# Side chains at the interface of a RelE minibinder

The starting design is a 68-residue minibinder whose three helices lie against a helix and nearby loops of the addiction module toxin RelE from Actinomycetes. All structures and binding effects described here are computed; none is measured at the bench.

Target: MRTGPSSDDAHEVVYFRRHSDDDPQQISPGRAFLRDVCPLKVRSTMRSVLAAVAAAPPKRFAGGGYWEAMKGDMASWYEVRVDGPRRHHYRLFCLLDYAAEGVEKPLLVVVTGLDKPFRTVLSDGDYQAVRDLGEEYRKRNPRSTQ

Starting design: MEKLKKMVKQMTPEEKRKHVKQRMDIIIEYLEAAGGNPKAYTEDFWDAIESLVDEIKYLLKALKEDAQ

The two are predicted to dock like this:
């Protein structure tokens, strides 16, 4: 902590990019989600929330509805929650990273996103897939980001 | 809008001003991407623009209240 990033510092927003060993196309799932799945209103809201939370900083900001600390099997994860048109919830799944090599600021890492209709729940398998991507991110340092 | 109000309550006035600018920058970005392509000016596009404008109006109202 004396020489590394602190949870009290402003964070830098980064997007996980899959390593070529795991994905030959090296997709950035969070960027692809914002680009290909989110309506423009949801995309702009997601971007605005990430900027606000990164500056606040993220651990102090949680609980306002847009940015929430997750619990249970998803402990240590954070979620951006935005509702969009046509009765869909949009979620970004994020990690806070204080151990990335070669960076001065703590990172707010956008790992992936999912959408779902209102009044439905994401499955245990959906959450496992999120955690698996988080594991891909953490197994490499320097981190794989775009 | 309810979530925006909660988020804005935690912002300093300087953060609010930065967030006004950010939303203006996004509006311009969306307009530039649409450009001369009539197919880009969809209901979803205008809904996004209107939402950004409404959020700017709310932030400006909050800034006026900070000045009291």

Binder helix 1 meets target V49, A52 and the loop carrying F61 and Y66. Helix 2 follows the target helix from L40 to A52, and helix 3 covers target L40, K41 and S44. Each step mutates the parent, meaning the best binder so far, and is judged against it.

## Helix 1 and the target loop

Problem 1. What does K6Y do in helix 1?

Solution. The variant is superior by the score and becomes the parent. Lysine only grazes target G64, whereas tyrosine rests against G63 and G64. Glycines leave the backbone exposed, which probably suits a flat ring.

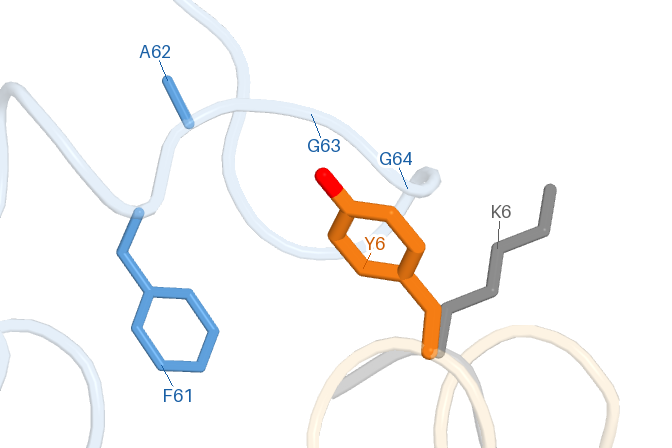
K6Y beside target F61 through G64, with the old side chain gray, the new one orange and target residues blue. Here and below, any dashes link polar atoms that lie close in one sampled model; the text follows the consensus of the predictions, so the two can differ.

Problem 2. How does Y6L fare together with L52N in helix 3?

Solution. The pair is predicted to be roughly neutral, so the parent stays. Binder L6 touches target G64 but not G63, and binder N52 replaces packing with a hydrogen bond to target S44. Elsewhere, binder K3 gains a salt bridge to target D83, while binder H19 leaves target A51 and A52. Gains and losses may cancel.

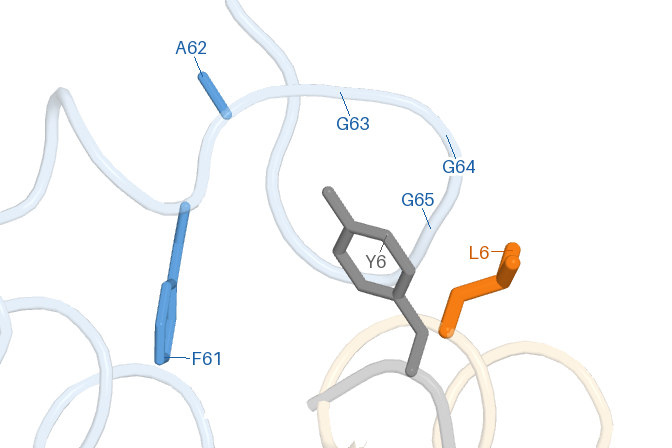
Y6L beside target F61 through G65.

Problem 3. What follows from Y6F with F45E in helix 3?

Solution. The result is far inferior by the score. No reliable pose emerges, so the new contacts are unknown. A charge may be poorly tolerated where binder F45 covers target L40, but the two mutations cannot be separated here.

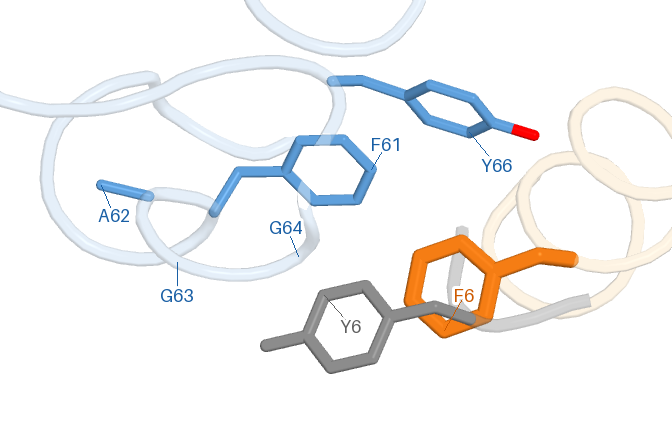
Y6F near target F61, G63, G64 and Y66.

Problem 4. What is the effect of M7F in helix 1?

Solution. It is predicted to be deleterious. Phenylalanine keeps methionine's contacts with target V49, F61 and Y66 and adds A52 and V53, so contacts alone do not explain the loss. Perhaps a flexible chain fits this hydrophobic patch better than a rigid ring.

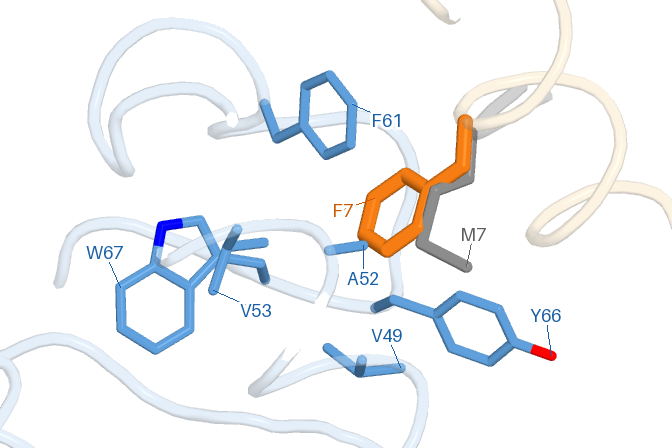
M7F among target V49, A52, V53, F61 and Y66.

Problem 5. How do K3M and Q10L act together in helix 1?

Solution. This variant is predicted to bind more tightly, and the parent now carries K3M, K6Y and Q10L. Position 3 shifts from target G65 and Y66 to V49 and Y66, adding a backbone hydrogen bond to Y66. Position 10 stays against target F61 and adds a backbone hydrogen bond to R60. Binder E15 also gains a salt bridge to target R60, and binder R23 a hydrogen bond to target S48. Nonpolar chains plausibly suit this patch, though the step isolates neither mutation.

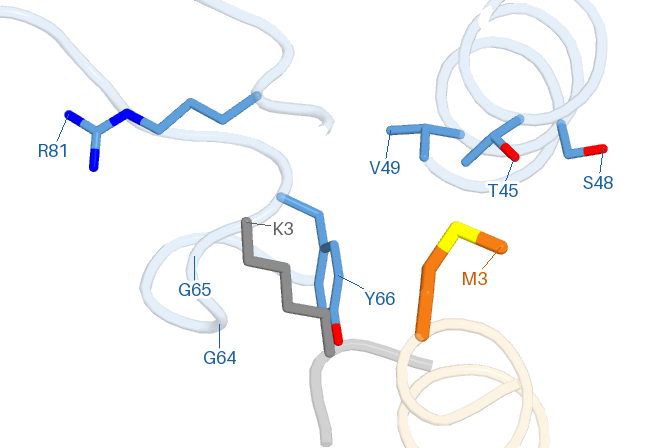
K3M near target V49, G65 and Y66.

## The target helix and its flanks

Problem 6. What happens with I26D in helix 2?

Solution. Binding is predicted to weaken. Isoleucine lies against target S44 and R47, while aspartate forms a salt bridge with R47 instead. The bonds from binder L10 and E15 to target R60 also disappear. The new charge pair apparently does not repay these losses.

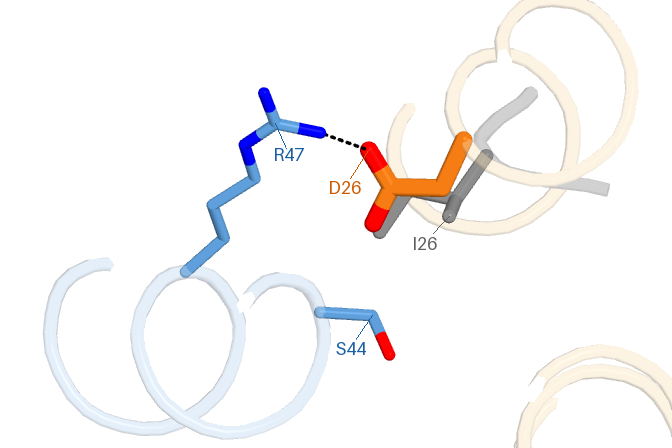
I26D beside target S44 and R47.

Problem 7. What does Y6K do in the present parent?

Solution. The reversion is inferior by the score. Lysine hydrogen-bonds to the backbone of target G64 but gives up tyrosine's packing against F61 and G64, and the bonds to target R60 are lost. As in step 1, covering the loop seems to matter.

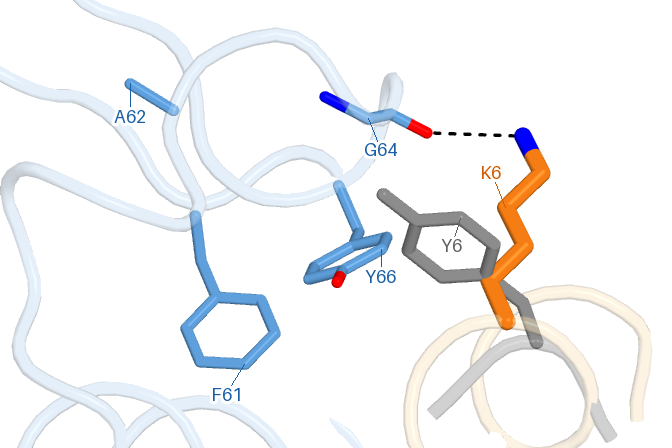
Y6K near target F61, A62, G64 and Y66.

Problem 8. How does Q22N in helix 2 compare with the parent?

Solution. It is predicted to bind far more weakly. Glutamine hydrogen-bonds to the backbone of target R47, whereas asparagine merely brushes target S48, and the bonds to target R60 go too. With one methylene fewer, the amide probably cannot reach its partner.

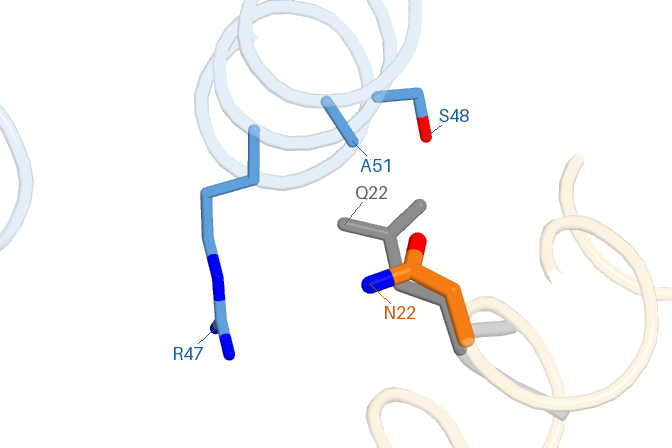
Q22N beside target R47, S48 and A51.

Problem 9. What does L52N do alone?

Solution. The mutation is predicted to be strongly deleterious. Packing against target S44 becomes a hydrogen bond, and binder Y30 loses its bond to that serine's backbone. Nonpolar cover may be worth more here, although the neutral pair in step 2 suggests that the cost depends on the surrounding sequence.

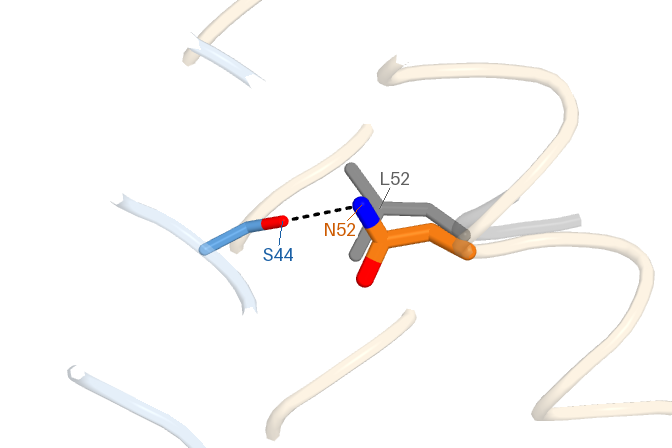
L52N beside target S44.

Problem 10. How does F45L fare in helix 3?

Solution. By the score, it is inferior. Both side chains touch target L40, though the smaller leucine may cover it less fully. The bonds to target R60 also vanish, for no evident local reason.

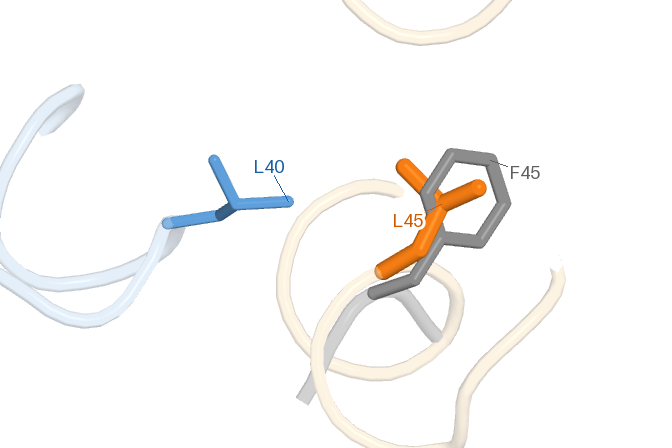
F45L beside target L40.

## The hydrophobic patches around target V49 and L40

Problem 11. What comes of combining M3K and M7F?

Solution. Much weaker binding is predicted. Binder K3 leaves target V49 and loses the backbone bond to Y66, while binder F7 adds target V53 and Y66. Binder Q22 and R23 lose their hydrogen bonds to the target. M7F alone costs less in step 4, hinting that M3K contributes, but the parents differ.

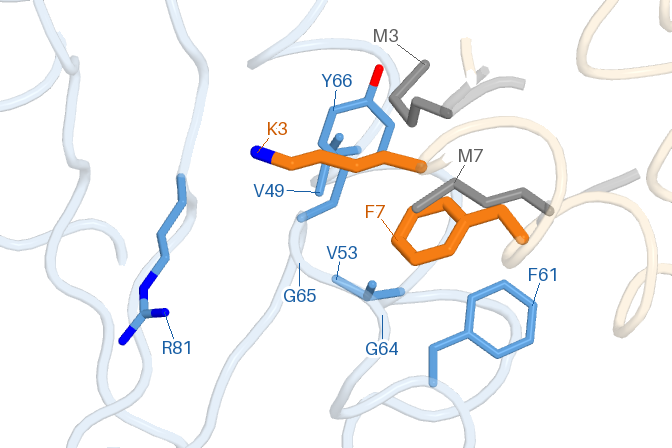
M7F and M3K near target V49, V53, F61 and Y66.

Problem 12. What is the effect of Y30R in helix 2?

Solution. The variant is far inferior by the score. Tyrosine lies against target L40 and S44 and hydrogen-bonds to the backbone of both. The arginine variant cannot be placed with confidence. Losing the ring and bringing positive charge near target K41, R43 and R47 are both plausible causes.

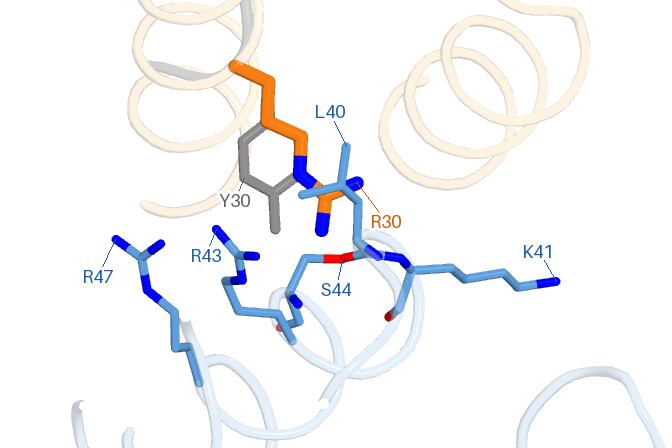
Y30R, laid onto the parent's pose, near target L40, K41, R43, S44 and R47.

Problem 13. How does M7F behave alongside L52N?

Solution. Together they are predicted to be strongly deleterious. Binder F7 again adds target V53 and Y66, binder N52 trades packing for a hydrogen bond to target S44, and binder Q22 releases target R47. Each mutation is unfavorable alone, and neither appears to rescue the other.

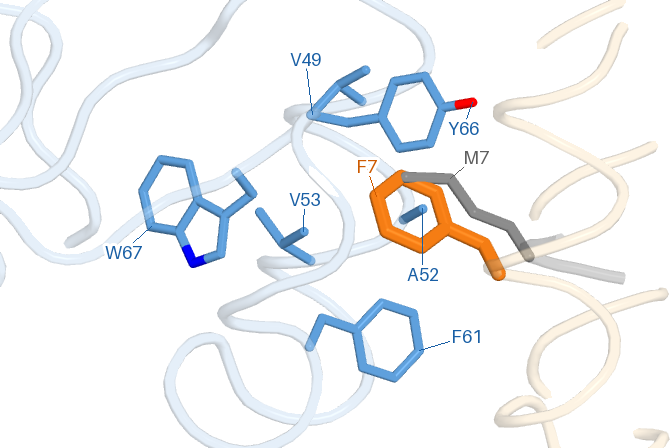
M7F surrounded by target V49, A52, V53, F61 and Y66.

Problem 14. What happens when M3K accompanies Y6K?

Solution. The design is predicted to bind much more weakly. Binder K3 gains a hydrogen bond to the backbone of target R81 but leaves V49, and binder K6 loses target F61 and scarcely reaches G64. The drop exceeds that of Y6K alone, suggesting that binder M3 matters too.

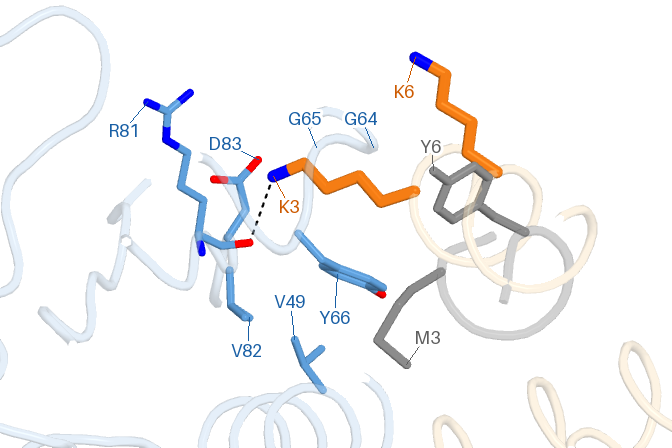
M3K and Y6K near target V49, G64, Y66 and R81.

## Helix 2 against target R47 through A52

Problem 15. What do Q22N and L52N do together?

Solution. The score rates the pair far inferior, like each mutation alone. Position 22 loses its bond to target R47 and only skims A51. The hydrogen bond that replaces packing between position 52 and target S44 evidently does not compensate.

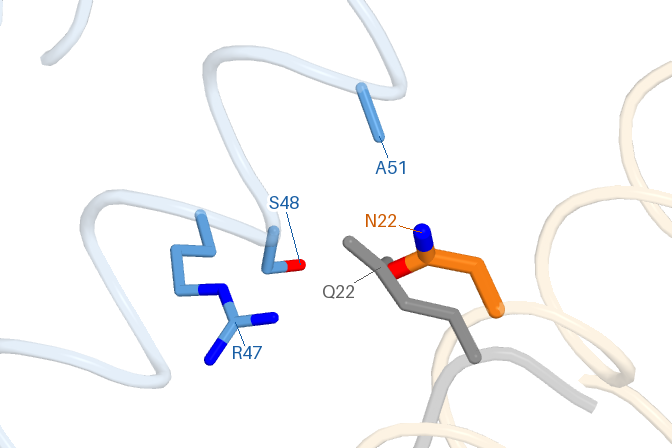
Q22N near target R47, S48 and A51.

Problem 16. How does Q22V fare?

Solution. It is predicted to be strongly deleterious. Valine's side chain cannot hydrogen-bond to the backbone of target R47 and hardly meets A51. Taken with Q22N, this suggests that the position needs both length and a polar tip.

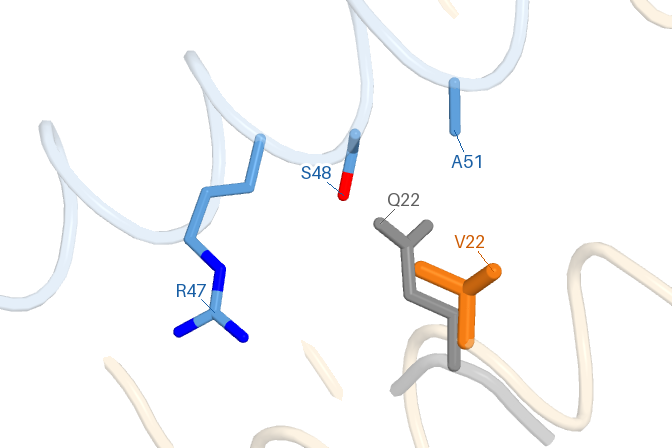
Q22V beside target R47, S48 and A51.

Problem 17. What does H19L do in helix 2?

Solution. The variant is predicted to bind far more weakly. Histidine sits against target A51 and A52, whereas leucine makes only glancing contact with S48 and A51, and the bonds to target R60 disappear. A flat ring may fit over these alanines better than a branched chain.

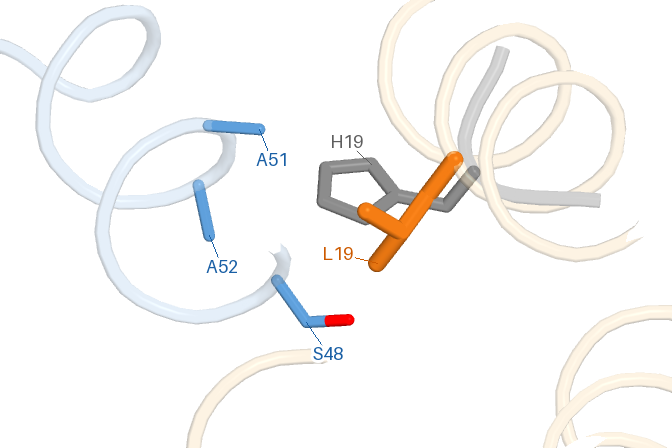
H19L beside target S48, A51 and A52.

## The whole interface

The best design is the parent from step 5, carrying K3M, K6Y and Q10L. It is far superior to the start by the score, and its interface is predicted with confidence.

Final design: MEMLKYMVKLMTPEEKRKHVKQRMDIIIEYLEAAGGNPKAYTEDFWDAIESLVDEIKYLLKALKEDAQ

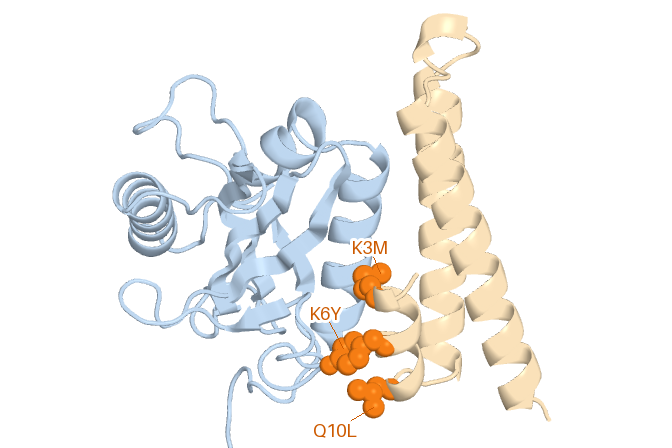
The final complex, with the target pale blue, the binder pale orange and the side chains changed by K3M, K6Y and Q10L as orange spheres.

On binder helix 1, the predictions favor uncharged packing residues against target V49 and the loop: methionine at 3 and 7, tyrosine at 6, and leucine at 10, although L10 is never tested alone. On helix 2, they favor histidine at 19, a glutamine at 22 that reaches the backbone of target R47, nonpolar isoleucine at 26, and tyrosine at 30 for both packing and hydrogen bonding. On helix 3, they favor phenylalanine at 45 over target L40 and leucine at 52 over target S44.

They disfavor lysine at binder positions 3 and 6, phenylalanine at 7, leucine at 19 or 45, shorter chains at 22 and arginine at 30. In the final design's setting, they also disfavor giving up packing for a salt bridge at 26 or a hydrogen bond at 52.